Reshaping a minibinder against YgaV

The surface this binder covers on YgaV, a putative HTH-type transcriptional regulator, is made of the beginnings of two helices and the loops leading into them. It offers a small hydrophobic patch, a pair of hydroxyl groups, two histidines, an arginine and a lengthy lysine side chain. The binder, a 68-residue miniprotein, lays its first two helices across it. Every structure and outcome here is computed, and nothing about binding has been measured.

The target sequence is MGITKTIGFDMETNEMAEILKALGHPARLAIVKHLIQTPSCICGDIVAVLPLAQSTISKHLSELKKVGLIQGNISGNNSCYCLNPETFNRIKLFLNTLTAFSITENKCC

The binder starts as SDEVLEDILEVILEFDDDEDLNDFLIDLFKEYKDIDELERFFREKLEKYGKNEIFRRAYELLLEYKNR

Each mutant is made from the running best and compared with it. Mutations always refer to the binder.

What does V4M do, near the start of the binder's first helix? It scores about level with the starting design. Valine rests against the target's L52, while the longer methionine also reaches A53, and the binder's I8 picks up a contact with the target's T56. The extra contacts bring no clear advantage, so valine stays.

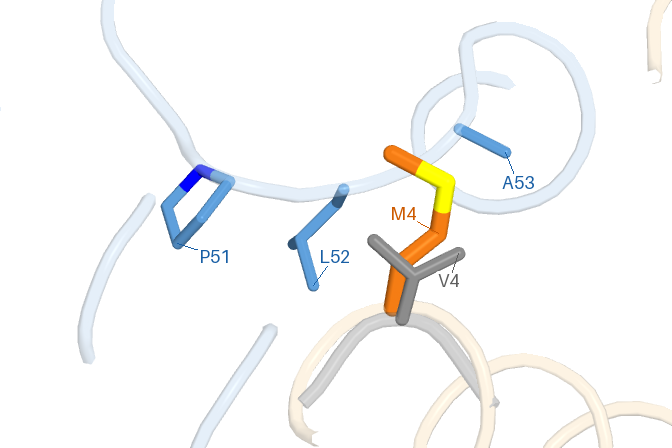
V4M beside the target's P51, L52 and A53, with the old side chain in gray, the new one in orange and target residues in blue. The close-ups each come from a single predicted structure, whose polar contacts are dashed; the text counts only contacts that most of the models share.

How does D7R fare, one turn along the same helix? It is strongly disfavored by the calculation. The aspartate sits against the target's L52 and H60 and hydrogen bonds to T56 and H60, whereas the arginine mutant cannot be placed with confidence. A long, positive side chain is probably a poor substitute for a compact hydrogen bond acceptor here.

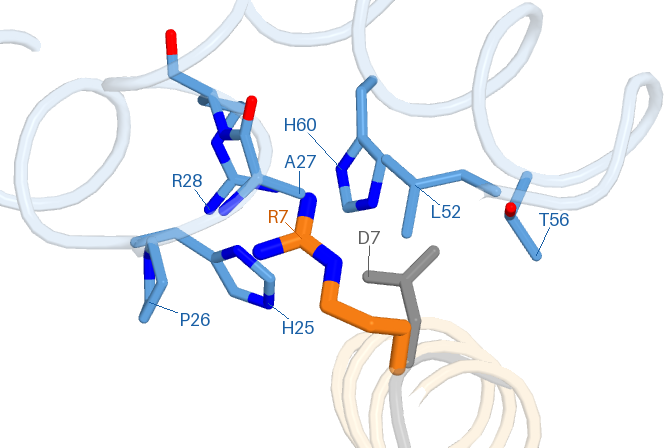
D7R overlaid on the earlier pose, near target residues including H25, R28, L52, T56 and H60.

What about E14A, at the far end of that helix? The change is predicted to be very damaging. Glutamate forms a salt bridge with the target's R28, which alanine has neither the charge nor the reach to keep. No reliable pose emerges, suggesting that this ion pair helps anchor the binder.

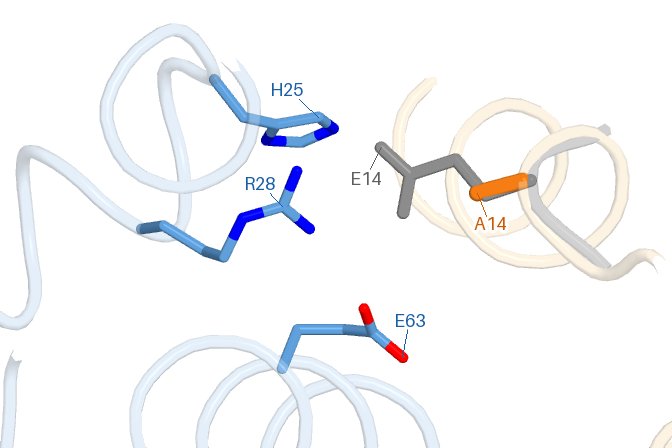
E14A superimposed on the earlier pose, with the target's H25, R28 and E63.

What comes of D7E+E10L, both in the first helix? The pair scores far below the running best, and its placement is uncertain. One mutation lengthens the acid that bonds to the target's T56 and H60, and the other removes the group that hydrogen bonds to the target's H25. Either could be responsible.

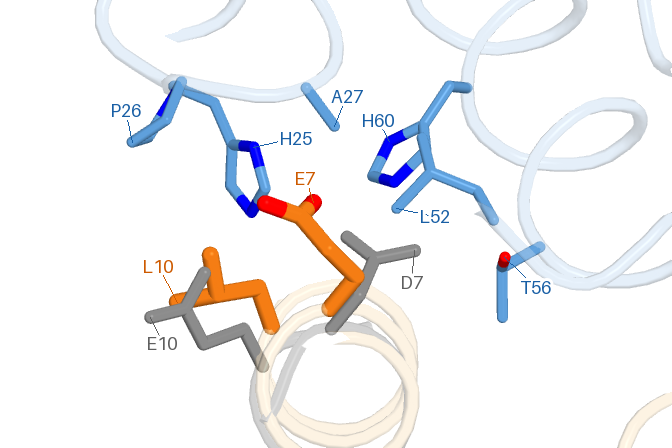
D7E+E10L laid onto the earlier pose, near target residues including H25, L52, T56 and H60.

How does the second helix respond to L28V? The mutant is heavily disfavored, with no dependable pose. The leucine only grazes the target's S55, so its contacts do not explain a loss this large. Valine is shorter and less comfortable in a helix, and may disturb the binder's own structure.

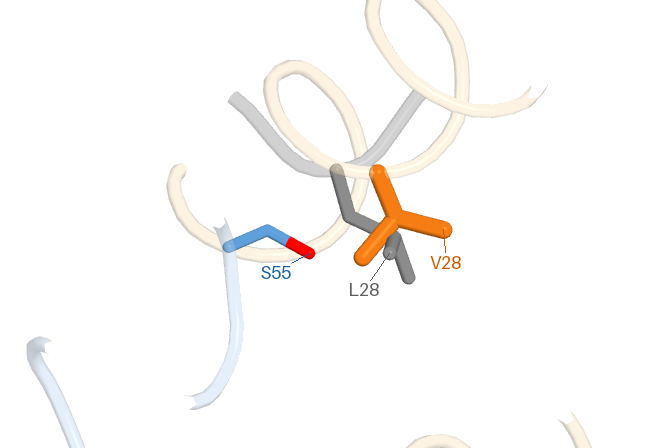
L28V next to the target's S55.

What happens with E10D, back on the first helix? It scores far above the starting design and becomes the running best. Aspartate keeps the hydrogen bond to the target's H25 and now nestles against that residue too, while the binder's L28 settles onto the target's S55. With one methylene fewer, the acid may hold the same bond with less slack and allow a snugger fit.

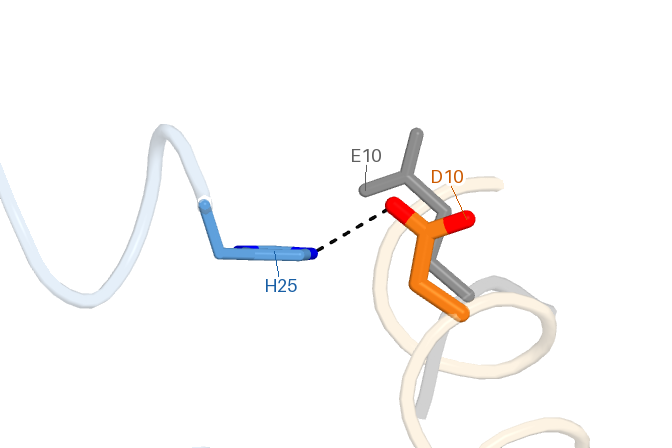
E10D next to the target's H25.

With D10 in place, what does E31L do in the second helix? It is predicted to be severely damaging. The glutamate lies along the target's A53 and Q54, hydrogen bonding to the backbone of Q54 and S55 and to S55 itself. Exposed backbone NH groups at the start of a helix are natural partners for a carboxylate. Leucine cannot accept those bonds, a likely reason the model finds no convincing arrangement.

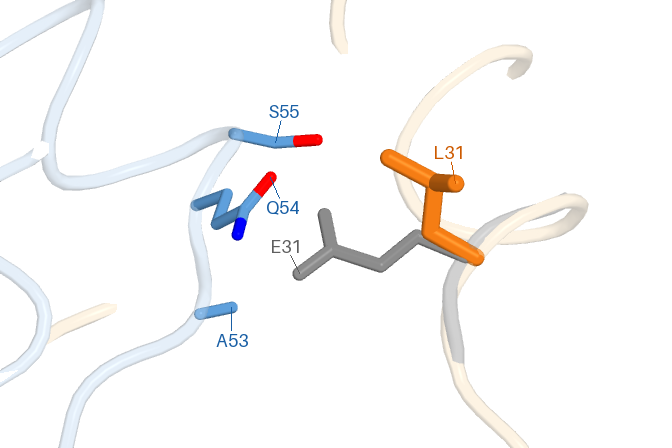
E31L overlaid on the earlier pose, with the target's A53, Q54 and S55.

How does V4M behave on the D10 background? The calculation again shows no real preference. Methionine adds the target's A53 to the contact valine makes with L52, but the broader footprint leaves the outcome unchanged, and the mutation is not kept.

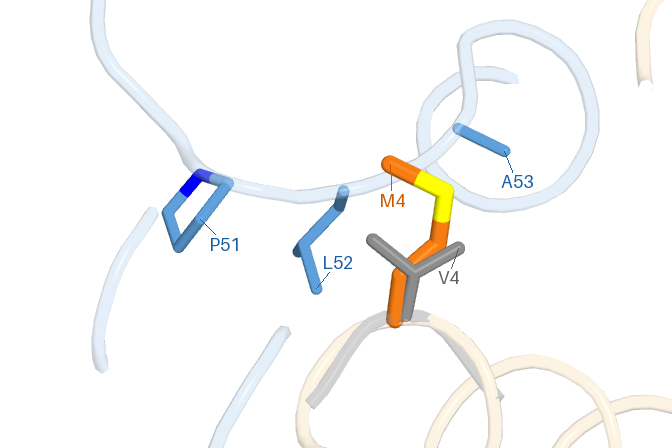
V4M with the target's P51, L52 and A53.

What about its neighbor, with E3I? This mutation is favored by the calculation and joins E10D in the running best. Both glutamate and isoleucine merely brush the target's P51 and L52, so the contacts offer no clear explanation. A nonpolar side chain may simply be better company for proline and leucine than a charged one.

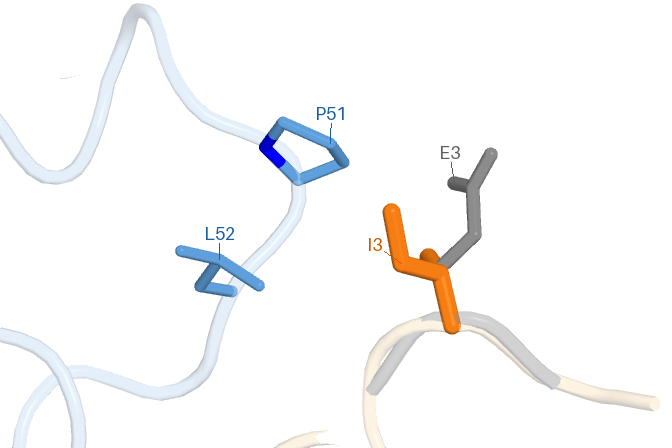
E3I beside the target's P51 and L52.

Where does F15V+E31D land? Far below the running best. The binder's F15, in the loop after the first helix, leans on the target's K59, and E31 supplies the hydrogen bonds around the target's Q54 and S55. Both replacements are shorter and might fall short of their partners, but with two changes and no trustworthy pose, neither can be singled out.

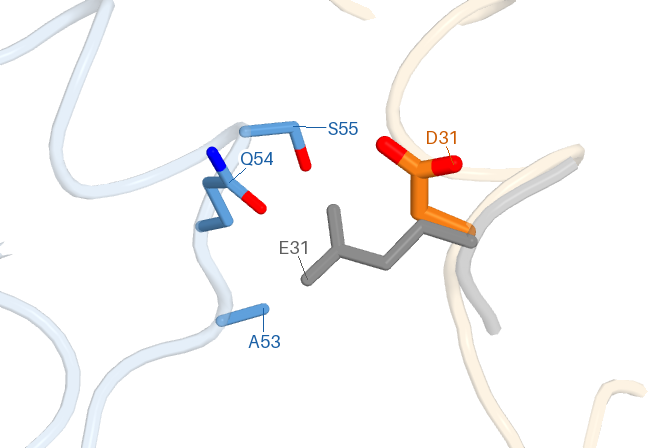
The E31D mutation of this pair, with the target's A53, Q54 and S55.

Does I3V make a difference? It is predicted to be tolerated, with no real gain or loss. Valine skims the target's P51 and L52 just as isoleucine does, consistent with an edge position where the exact size of a nonpolar side chain matters little. Isoleucine is retained.

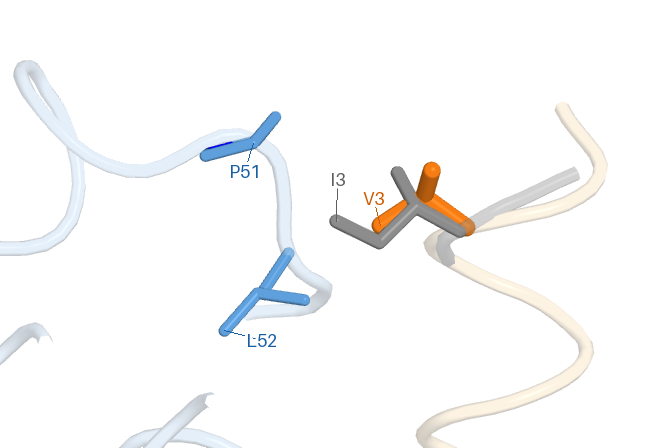
I3V beside the target's P51 and L52.

What is the effect of E14H+F24Y, one mutation in each helix? The calculation disfavors it sharply and yields no credible pose. Histidine gives up the negative charge facing the target's R28, and tyrosine adds a hydroxyl to a ring that lies against the target's S55 and T56. Given E14A, the lost salt bridge could be enough, so this says little about tyrosine alone.

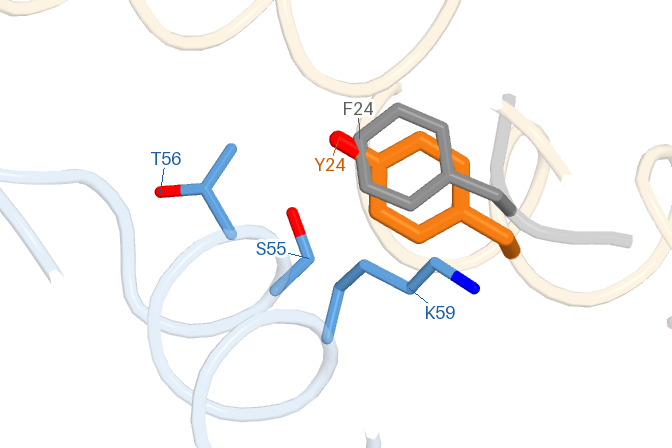
The F24Y mutation of this pair, with the target's S55, T56 and K59.

How does I3L+D7E compare? It scores well below the running best, by a large margin, and the binder's position becomes uncertain. Position 3 has only a glancing contact with the target's P51 and L52, while D7 bonds to T56 and H60. D7E now appears in two heavily disfavored pairs, which makes its extra length a suspect, though it has not been tested alone.

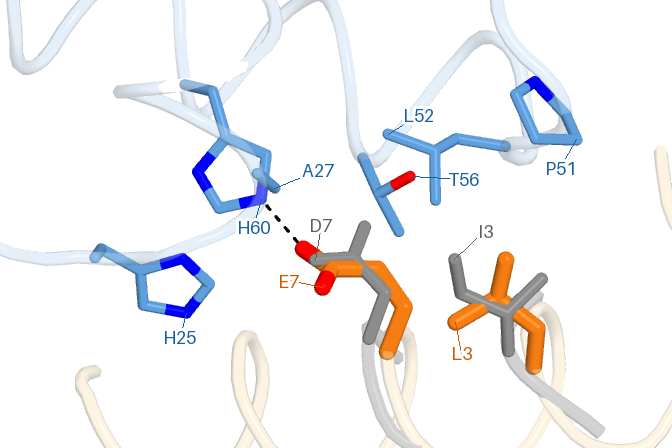
I3L+D7E near target residues including P51, L52, T56 and H60.

What does E31S do? It is predicted to be damaging, though less so than leucine at this position. Serine makes no consistent contact with the target, so the interactions with A53, Q54 and S55 all disappear. Polarity alone appears insufficient, and the site probably needs a hydrogen bond acceptor with enough reach.

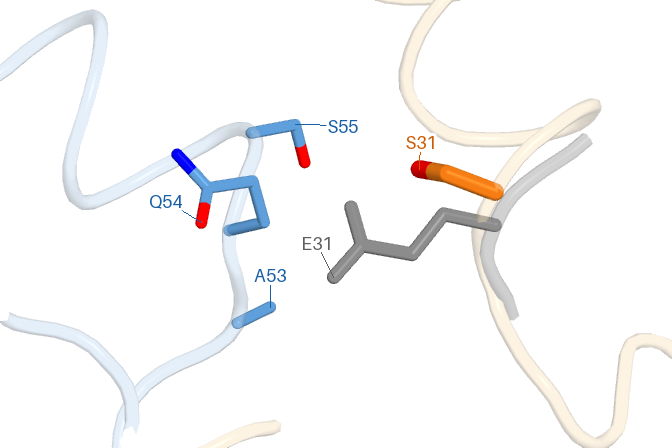
E31S with the target's A53, Q54 and S55.

And D7W, in the first helix? It scores far below the running best, leaving the docking unresolved. Tryptophan puts a bulky ring system where aspartate bonds to the target's T56 and H60. Like arginine, it is much larger and lacks a carboxylate, so crowding and lost hydrogen bonds are both plausible causes.

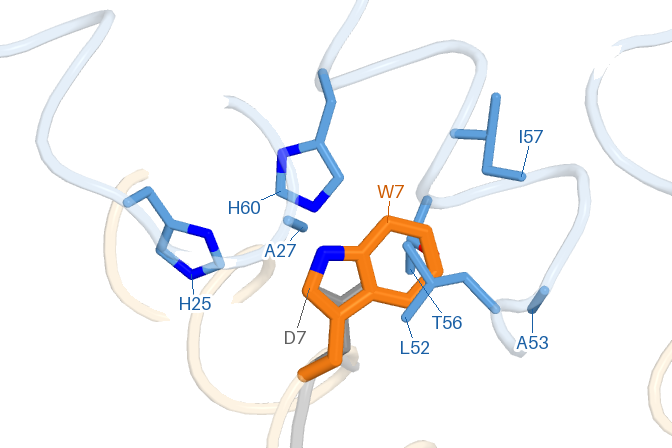
D7W laid onto the earlier pose, among target residues including H25, L52, T56 and H60.

What follows from the adjacent mutations D10I+V11A? They are predicted to be highly damaging together, and no clear pose survives. Isoleucine cannot repeat the aspartate's hydrogen bond to the target's H25, and alanine trims a valine that fits against the target's T56, K59 and H60. The share of each in the loss is unknown.

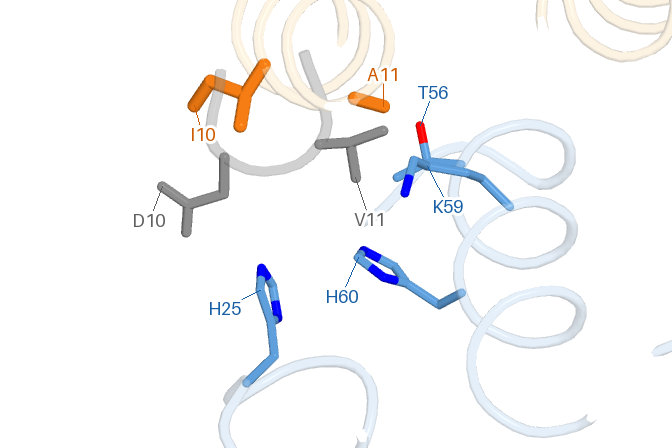
D10I+V11A with the target's H25, T56, K59 and H60.

How does V4M+D20E turn out, with position 20 in the second helix? The pair scores above the running best and takes its place. V4 has only light contact with the target's P51, L52 and A53 on this background, and methionine sits firmly against the latter two. D20 has no regular partner, while glutamate just reaches the target's K59, whose positive charge may attract it. V4M alone was neutral on earlier backgrounds, but neither mutation is isolated on this one, so the credit stays with the pair.

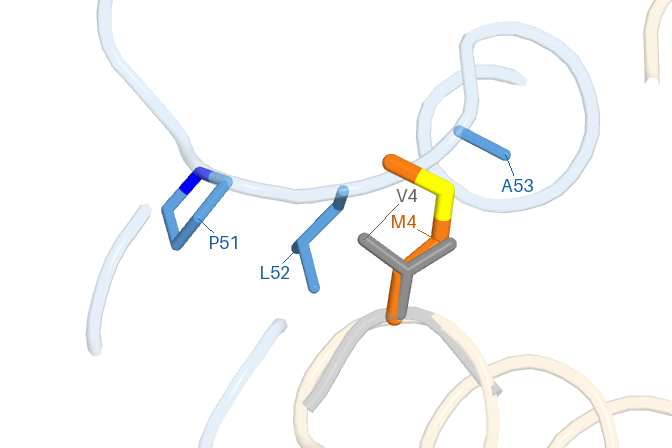
The V4M mutation of this pair, with the target's P51, L52 and A53.

What about E20R+D27A, both in the second helix? This mutant is strongly disfavored by the calculation and has no well-defined pose. E20 and D27 make only faint contact with the target's K59 and S55, respectively, too little to account for the result. Removing two acids and putting an arginine near a lysine may spoil the charge match.

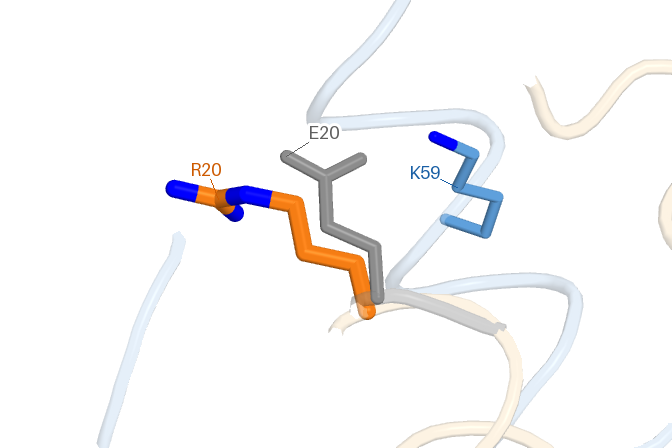
The E20R mutation of this pair, overlaid on the earlier pose near the target's K59.

What happens with E14Q, in the first helix? It scores far below the running best. Glutamine is about the size of glutamate but neutral, and it loses the salt bridge to the target's R28, only brushing the target's M1 instead. Although the binder's M4 gains a contact with P51, its D10 lets go of the target's H25 and its V11 leaves H60. The negative charge seems to hold this whole stretch in place.

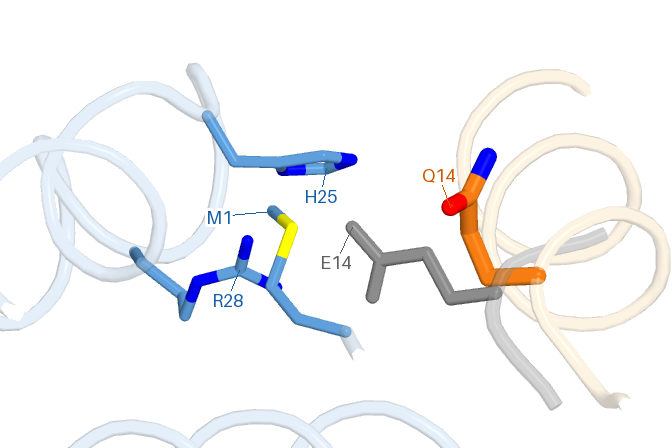
E14Q with the target's M1, H25 and R28.

The best design overall carries E3I+V4M+E10D+D20E. It scores far above the start, and its interface is predicted with confidence.

Its sequence is SDIMLEDILDVILEFDDDEELNDFLIDLFKEYKDIDELERFFREKLEKYGKNEIFRRAYELLLEYKNR

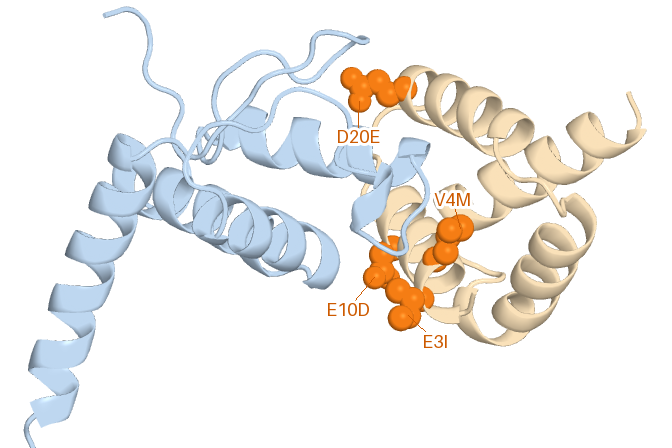
The final complex, with the target in pale blue, the binder in pale orange and the side chains that differ from the start as orange spheres.

Against this target, the predictions favor four well-placed acids on the binder: aspartate at 7 for the target's T56 and H60, aspartate at 10 for H25, glutamate at 14 for R28, and glutamate at 31 for the backbone of Q54 and S55. Length matters alongside charge, most clearly at 10, where the shorter acid gives the largest modelled gain.

Around these, the model uses nonpolar binder side chains: M4 against the target's L52 and A53, I8 against T56, V11 against T56, K59 and H60, F15 against K59, F24 against S55 and T56, and L28 against S55. Of these, only positions 4 and 28 are tested alone. At the edges, the predictions favor isoleucine or valine at 3, and methionine at 4 together with glutamate at 20. They argue against bulky or positive residues at 7, neutral ones at 14, leucine or serine at 31, and valine at 28.